Target, a YcfA family protein from a candidate bacterial phylum (possibly one domain of it): MKLPPSAKNITARRLISALKRDGFHLTTGRRGVLLFRHPDGRKVEVHFHHSGQTFPPKTLKAMIEDAAWTIEDLKRLKLIP

Binder at the start, a nanobody numbered sequentially along the chain shown: QVQLQESGGGLVQAGGSLRLSCAASGRTDSLIVMGWFRQAPGTEREFVAAILLSRGKTYYADSVKGRFTISIDKAKNTVYLQMNSLKPEDTAVYYCAASTRGISEEQYDYWGQGTQVTVSS

Computed backbone of the complex, before any changes:
């Protein structure tokens, strides 16, 4: 999937909030590493140093793919306009 | 727009196996996910397994992981659920479902009629 330019502005805070809204729950967390799981078996690891940081493009794409989010999902979750 | 037809349900003894099939027809080119849900009497419908049609990545509920395998025959637009090591608690009506929007349960807009699976002890 090719991410739109607006995706570069997704912060750790916004990503974590979106995962929770999409039904993921935190199963473990330590020192800037959170593992989110969904009842349907999806898993997303979020690695961050602070909640306001953004992510390198490859890292962001990997998390979006692990969440199985489409562009429509990113819009629905208010991660992109 | 999309029709889903399940088959393969039946009665089986605990420890046995069944293979469910779900044939999709109609406007299938926009489907991105197909999956299986199940519902036993008096319970909420629960997710079982799903497959992303573009790359074949699979997802399983913890309760079936290691015992069930979802697969697809893209030429036939047919998804399969191979169910091994069946337990009485797997008894339910199994529904095929499909989505054009994503993998979240509320995004599955197309549903089959269901096929009964009964596992006797």
């Amino acid at each position: 999937m090719k991410l739109p330019p607006s995706a570069k502005n997704i912060t750790a805070r916004r990503l974590i909030s979106a995962l929770k809204r999409d039904g993921f729950h935190l199963t473990t967390g330590r020192r800037g590493v959170l593992l989110f799981r969904h009842p349907d078996g999806r898993k997303v690891e979020v690695h961050f140093h602070h909640s306001g940081q953004t992510f390198p493009p490859k890292t962001l794409k990997a998390m979006i793919e692990d969440a199985a989010w489409t562009i429509e999902d990113l819009k629905r979750l208010k991660l992109i306009p | 727009q999309v029709q889903l037809q399940e088959s393969g349900g039946g009665l089986v003894q605990a420890g046995g196996s069944l293979r469910l099939s779900c044939a999709a027809s109609g406007r299938t080119d926009s489907l991105i996910v197909m999956g299986w849900f199940r519902q036993a009497p008096g319970t909420e419908r629960e997710f079982v397994a799903a497959i992303l049609l573009s790359r074949g990545k699979t997802y399983y509920a913890d309760s079936v992981k290691g015992r069930f395998t979802i697969s697809i025959d893209k030429a036939k637009n047919t998804v399969y659920l191979q169910m091994n090591s069946l337990k009485p608690e797997d008894t339910a009506v199994y529904y095929c479902a499909a989505s054009t929007r994503g993998i979240s349960e509320e995004q599955y807009d197309y549903w089959g009629q269901g096929t009964q699976v009964t596992v006797s002890s």

Both the structures and the binding outcomes below were computed, not measured, so every effect on binding is a prediction.

The site on the target was strongly charged. Its helices supplied Asp22, Glu65, Asp66, Ala67, Glu72, Asp73 and Arg76, its strands Gly41, Arg42 and Lys43, and its loops Pro39, Asp40, Ala68 and Thr70. Acidic residues dominated the helical part, with Arg42 and Lys43 as a basic patch beside them.

In the starting model, the nanobody's third binding loop (CDR3) did much of the work. Its Arg101 lay against target Glu72, Ile103 lay against target Arg42, Ser104 hydrogen-bonded to target Asp22, and Gln107 hydrogen-bonded to target Asp73. Glu106 sat near Asp22, a pairing of like charges. From the second loop (CDR2), Tyr59 also rested on Arg42. In the framework, Phe47 covered target Asp40, Asp62 formed a salt bridge with target Arg37, and Lys65 sat close to that same arginine. This nanobody was the first baseline.

## Trial 1: arginine 101 to serine

The predicted binding outcome for arginine 101 to serine, compared with the baseline, was a loss. Arg101, in CDR3, had packed against target Glu72. With serine there, the model gave no dependable placement at the interface. The likely reason is that serine is short and uncharged, so it could not replace a long, positive side chain beside an acidic residue. The baseline was unchanged.

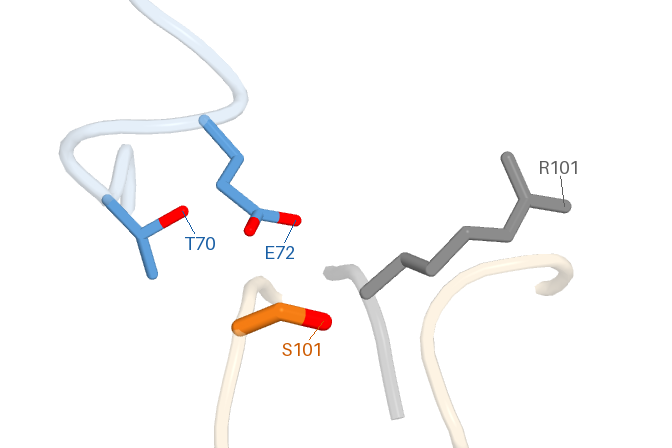
Arginine 101 to serine, with the old side chain in gray, the new one in orange, and target residues Thr70 and Glu72 in blue. Throughout, dashed lines are the polar contacts of just the one model drawn; the text counts only contacts that most of the models share.

## Trial 2: glutamine 107 to arginine

The binder carrying glutamine 107 to arginine was predicted to underperform the baseline. Gln107, near the end of CDR3, had hydrogen-bonded to target Asp73, and the arginine could not be placed with confidence. The contacts do not explain this well, since a positive charge might have been expected to suit Asp73. Arginine's greater bulk may have counted against it. Glutamine stayed in the baseline.

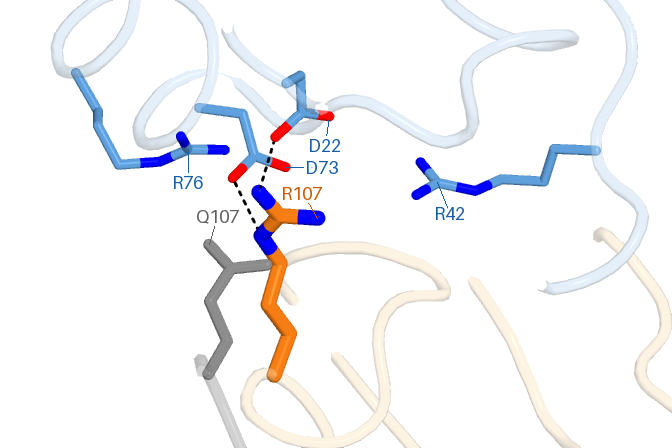
Glutamine 107 to arginine, shown with target residues Asp22, Arg42, Asp73 and Arg76.

## Trial 3: arginine 101 to tyrosine, with isoleucine 103 to glutamate

Measured against the baseline, arginine 101 to tyrosine together with isoleucine 103 to glutamate was predicted to lower affinity for the target. Arg101 had lain against target Glu72 and Ile103 against target Arg42; neither replacement settled into a reliable pose. Tyrosine gave up the positive charge facing Glu72, which may have hurt. Glutamate had a charge opposite to Arg42's, yet the pair still lost. The two substitutions were made together, so their shares cannot be separated. Neither was kept.

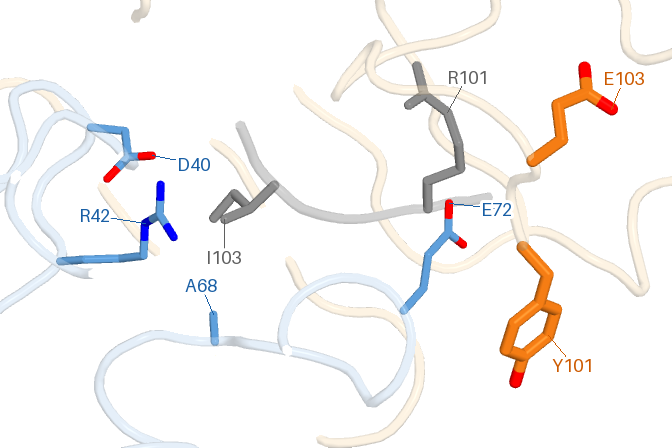
Arginine 101 to tyrosine and isoleucine 103 to glutamate, laid onto the earlier design's pose, with target residues Asp40, Arg42, Ala68 and Glu72.

## Trial 4: serine 104 to threonine

This variant carried serine 104 to threonine, and its predicted binding was weaker than the baseline's. Ser104, in the middle of CDR3, had hydrogen-bonded to target Asp22. Threonine also has a hydroxyl group, but the model found no trustworthy position for it. What threonine adds is a methyl group, so a plausible inference is that this spot had little room for extra bulk. Serine remained in the baseline.

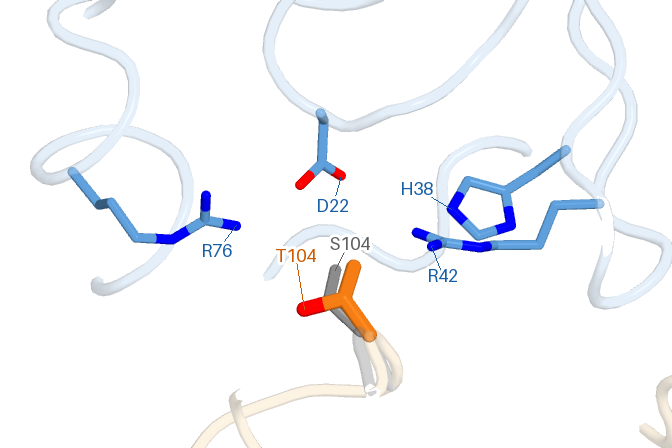
Serine 104 to threonine, laid onto the earlier design's pose, with target residues Asp22, His38, Arg42 and Arg76.

## Trial 5: isoleucine 32 to phenylalanine

Variant: isoleucine 32 to phenylalanine; predicted class: affinity-enhancing, by a large margin. Ile32, in the first binding loop (CDR1), had only grazed target Thr70. Phenylalanine packed firmly against it, probably because its larger aromatic ring covered more of the surface. Elsewhere, binder Lys65 came near target Lys43, a like-charge approach that would not be expected to help and evidently did not cancel the gain. The phenylalanine was carried forward in a new baseline.

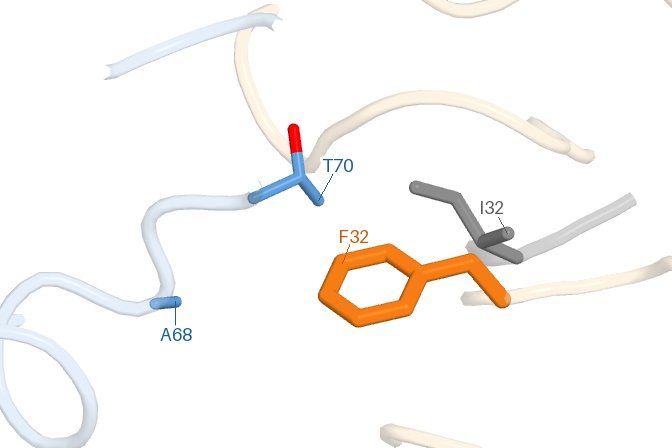
Isoleucine 32 to phenylalanine, shown with target residues Ala68 and Thr70.

## Trial 6: tyrosine 59 to phenylalanine

The predicted outcome for tyrosine 59 to phenylalanine, with the new baseline as the comparison, was a gain, plain but not described as large. This CDR2 residue packed against target Arg42 both before and after the substitution. The ring stayed and only the hydroxyl group went. No hydrogen bond had been modelled for that hydroxyl, so removing it may have spared the cost of burying a polar group without a partner. Phenylalanine 59 joined the baseline.

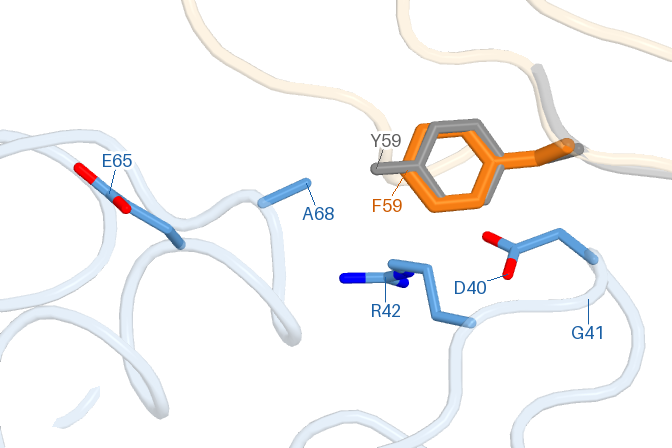
Tyrosine 59 to phenylalanine, shown with target residues Asp40, Gly41, Arg42, Glu65 and Ala68.

## Trial 7: aspartate 109 to leucine

The binder with aspartate 109 to leucine was predicted to fall far short of the baseline. Asp109, at the far end of CDR3, had made no steady contact with the target, and leucine had no confident placement either. The contacts therefore do not account for so large a loss. Exchanging a charged side chain for a greasy one might have disturbed the loop itself, but the model does not show that. Aspartate was retained.

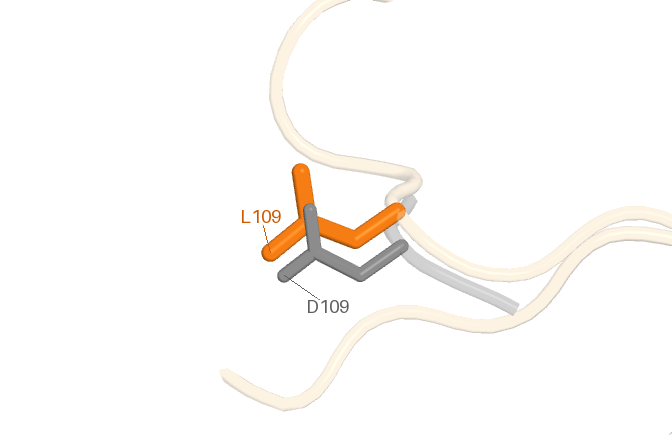
Aspartate 109 to leucine, where no target residue lies close enough to be drawn.

## Trial 8: isoleucine 103 to tyrosine, with glutamine 107 to histidine

Relative to the baseline, isoleucine 103 to tyrosine combined with glutamine 107 to histidine was predicted to lower affinity sharply. Ile103 had been packing against target Arg42 and Ala68, while Gln107 held its hydrogen bond to target Asp73. Neither new side chain could be placed reliably. Tyrosine is much larger than isoleucine and may not have fitted, but histidine came with it, so the blame cannot be assigned. Both original residues stayed.

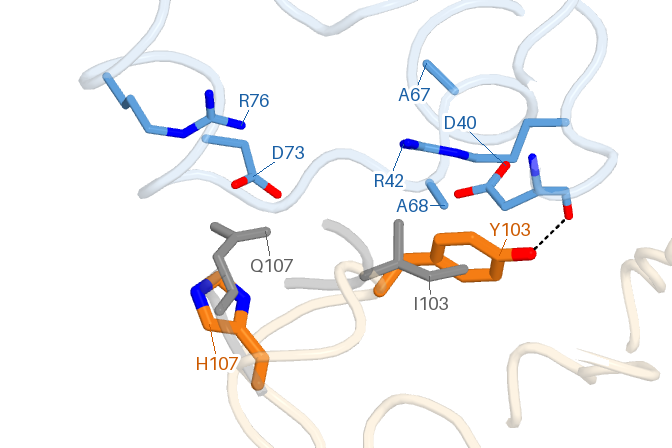
Isoleucine 103 to tyrosine and glutamine 107 to histidine, shown with target residues Asp40, Arg42, Ala67, Ala68, Asp73 and Arg76.

## Trial 9: phenylalanine 59 to tryptophan

Here the variant was phenylalanine 59 to tryptophan, and its binding was predicted to be far weaker than the baseline's. Phe59 had been resting on target Arg42. Tryptophan is aromatic too, but the model offered no firm position for it. Since the aromatic character was preserved, the larger double ring is the likelier problem, which suggests limited space in this part of the interface. Phenylalanine 59 was kept.

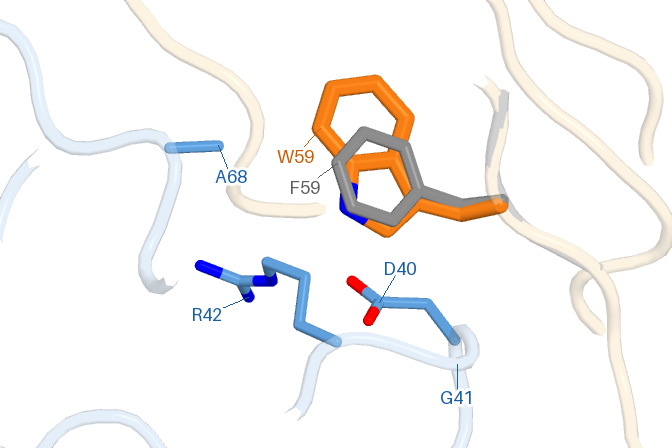
Phenylalanine 59 to tryptophan, laid onto the earlier design's pose, with target residues Asp40, Gly41, Arg42 and Ala68.

## Trial 10: glycine 56 to glutamate, with glutamate 105 to alanine

Variant: glycine 56 to glutamate plus glutamate 105 to alanine; predicted class: affinity-enhancing, again a plain gain. Position 56 is in CDR2 and position 105 in CDR3. Neither had a steady contact with the target beforehand, and neither gained one. The contacts offer no explanation for the improvement, and because the substitutions arrived together, it cannot be credited to either alone. Both were carried into the baseline.

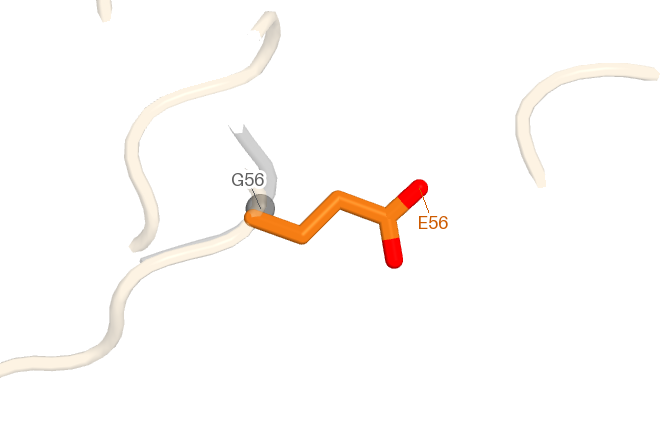
Glycine 56 to glutamate and glutamate 105 to alanine, where no target residue lies close enough to be drawn.

## Trial 11: arginine 55 to lysine

The predicted outcome for arginine 55 to lysine, set against the updated baseline, was a wash. The side chain of Arg55, in CDR2, had hydrogen-bonded to the backbone of target Glu65 and packed against that residue. Lysine formed a salt bridge with Glu65 instead. Binder Lys57 also gained a salt bridge with target Asp66, while Arg101 lost its own with target Glu72. Keeping a positive charge near Glu65 probably explains why so little changed overall. The baseline kept arginine.

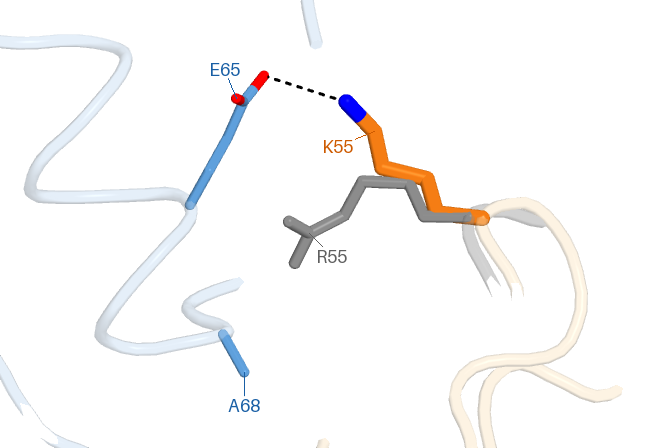
Arginine 55 to lysine, shown with target residues Glu65 and Ala68.

## Trial 12: isoleucine 103 to leucine

The binder with isoleucine 103 to leucine was predicted to do far worse than the baseline. Ile103 had packed against target Arg42; leucine had no dependable pose. The two side chains are equally greasy for practical purposes and contain the same number of atoms, differing in where they branch. The inference is that side-chain shape mattered here, not just hydrophobic character. Isoleucine held its place.

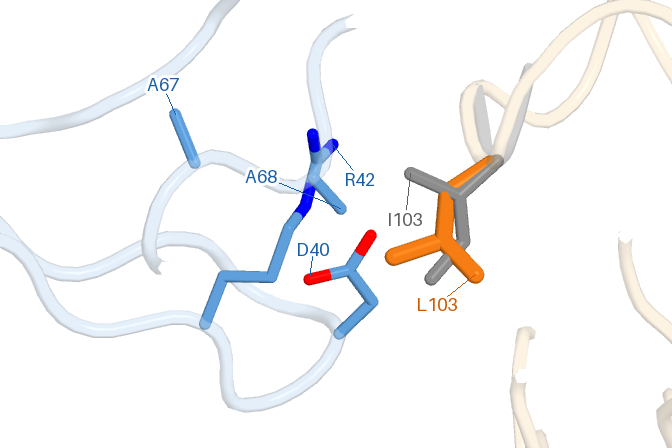
Isoleucine 103 to leucine, shown with target residues Asp40, Arg42, Ala67 and Ala68.

## Trial 13: arginine 101 to lysine

With the baseline as reference, arginine 101 to lysine was predicted to leave affinity about where it was. Arg101 had packed against target Glu72 and formed a salt bridge with it, while its backbone hydrogen-bonded to target Thr70. Lysine kept only the backbone hydrogen bond, and binder Ser104 gained one to target Asp22. That new bond, along with the positive charge lysine retained, may have offset the lost contacts. Arginine remained in the baseline.

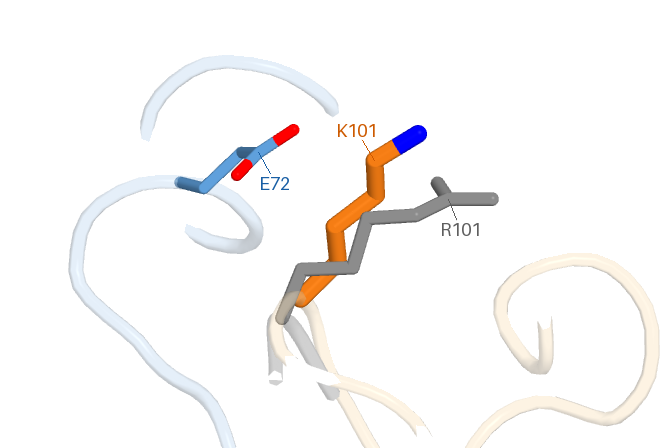
Arginine 101 to lysine, shown with target residue Glu72.

## Trial 14: phenylalanine 32 to glycine

In this variant phenylalanine 32 became glycine, and predicted binding was far weaker than the baseline's. Phe32 had been packing against target Thr70. Glycine has no side chain with which to do so, and the model could not place it confidently. Losing the whole aromatic ring is the simplest explanation for the large drop. Phenylalanine 32 stayed in the baseline.

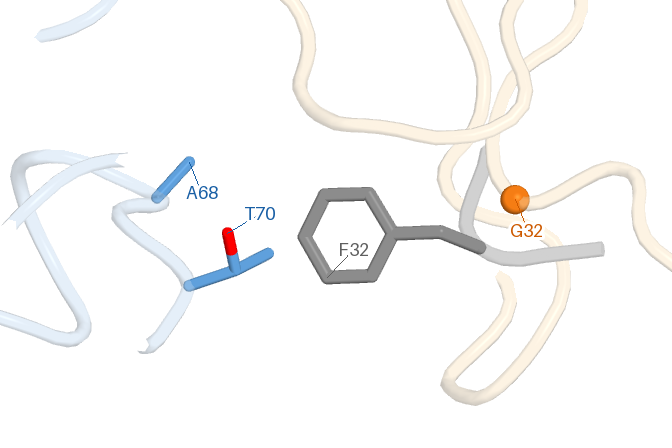
Phenylalanine 32 to glycine, shown with target residues Ala68 and Thr70.

## Trial 15: isoleucine 103 to valine

Variant: isoleucine 103 to valine; predicted class: affinity-reducing, by a large margin. Ile103 had packed against target Arg42. Valine kept that contact and added one with target Ala68, which binder Phe59 also began to touch. On contacts alone the variant looked no poorer, so they do not explain the loss. Valine is one carbon smaller, and it may have filled the space less completely. The baseline kept isoleucine.

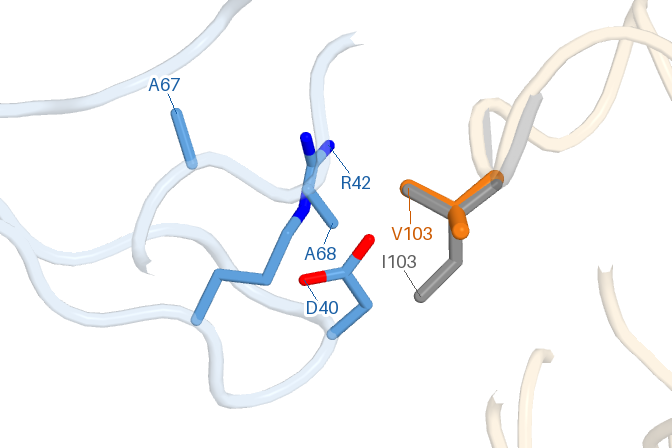
Isoleucine 103 to valine, shown with target residues Asp40, Arg42, Ala67 and Ala68.

## Trial 16: serine 104 to leucine

The predicted outcome for serine 104 to leucine, against the same baseline, was a large loss. In this baseline Ser104 had only light contact with target Asp22, Arg42 and Arg76. Leucine found no reliable position among them. It is both bulkier than serine and unable to hydrogen-bond through its side chain, a poor match for three charged neighbours. Serine was retained.

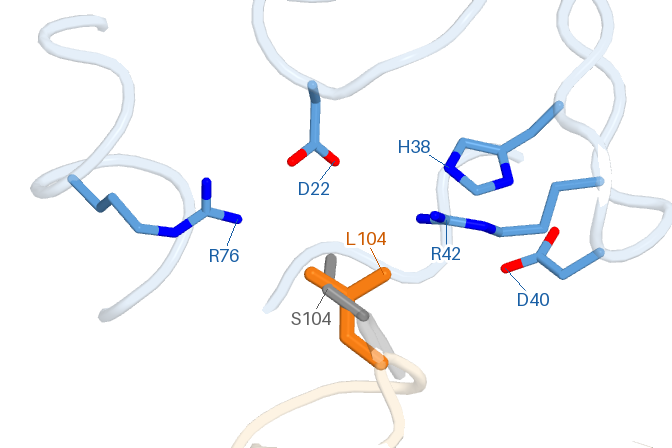
Serine 104 to leucine, shown with target residues Asp22, His38, Asp40, Arg42 and Arg76.

## Trial 17: glycine 102 to lysine

The binder with glycine 102 to lysine was predicted to underperform the baseline by a wide margin. Gly102, in CDR3, had come only lightly against target Thr70 and Asp73. Lysine's charge might have seemed suited to Asp73, yet no confident pose emerged. A long side chain where there had been none was probably too much for the space. Glycine stayed.

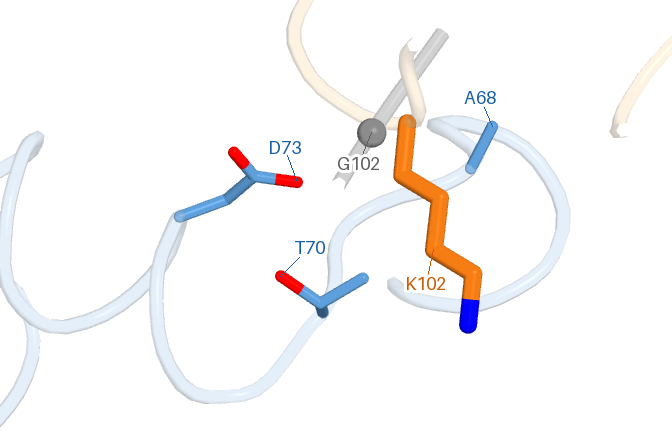
Glycine 102 to lysine, shown with target residues Thr70, Ala68 and Asp73.

## The best design

The best design was the baseline reached in trial 10, carrying phenylalanine 32, glutamate 56, phenylalanine 59 and alanine 105. It was predicted to bind far better than the starting nanobody, and its interface was modelled with confidence.

Best binder sequence: QVQLQESGGGLVQAGGSLRLSCAASGRTDSLFVMGWFRQAPGTEREFVAAILLSREKTFYADSVKGRFTISIDKAKNTVYLQMNSLKPEDTAVYYCAASTRGISAEQYDYWGQGTQVTVSS

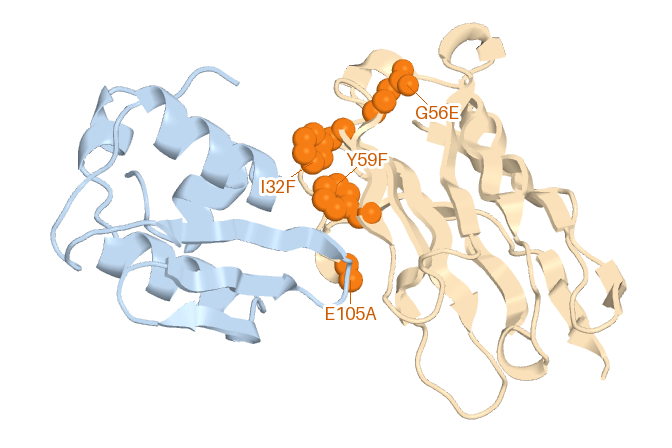
The whole complex, with the target in pale blue, the binder in pale orange, and the side chains that differ from the start as orange spheres.

## What this target wants from a binder

The predictions favor an aromatic side chain at position 32, where phenylalanine covered target Thr70; isoleucine did less and glycine far less. At position 59 they favor phenylalanine against target Arg42, ahead of tyrosine and well ahead of the bulkier tryptophan.

Position 103 appeared the least forgiving. Isoleucine suited the surface around Arg42, while even leucine and valine were predicted to cost a great deal. Tyrosine and glutamate also failed there, though each was tested alongside another substitution.

Positive charge is favored at positions 55 and 101, which face target Glu65 and Glu72. Arginine and lysine were predicted to be about equal at both. Serine at 101 was worse, and so was tyrosine, with the doubt that it came paired with a change at 103.

Positions 102 and 104 are best kept small: glycine at the first, serine at the second. At 107, glutamine's hydrogen bond to target Asp73 is worth keeping; arginine was worse, and histidine was tested only in a losing pair. Aspartate 109 also seems worth leaving alone, although its contacts do not say why. Glutamate 56 and alanine 105 are favored only as a pair, for reasons the model leaves open.

Above all, the predictions warn against adding bulk to the middle of CDR3, and against assuming that an opposite charge near an acidic target residue will help by itself.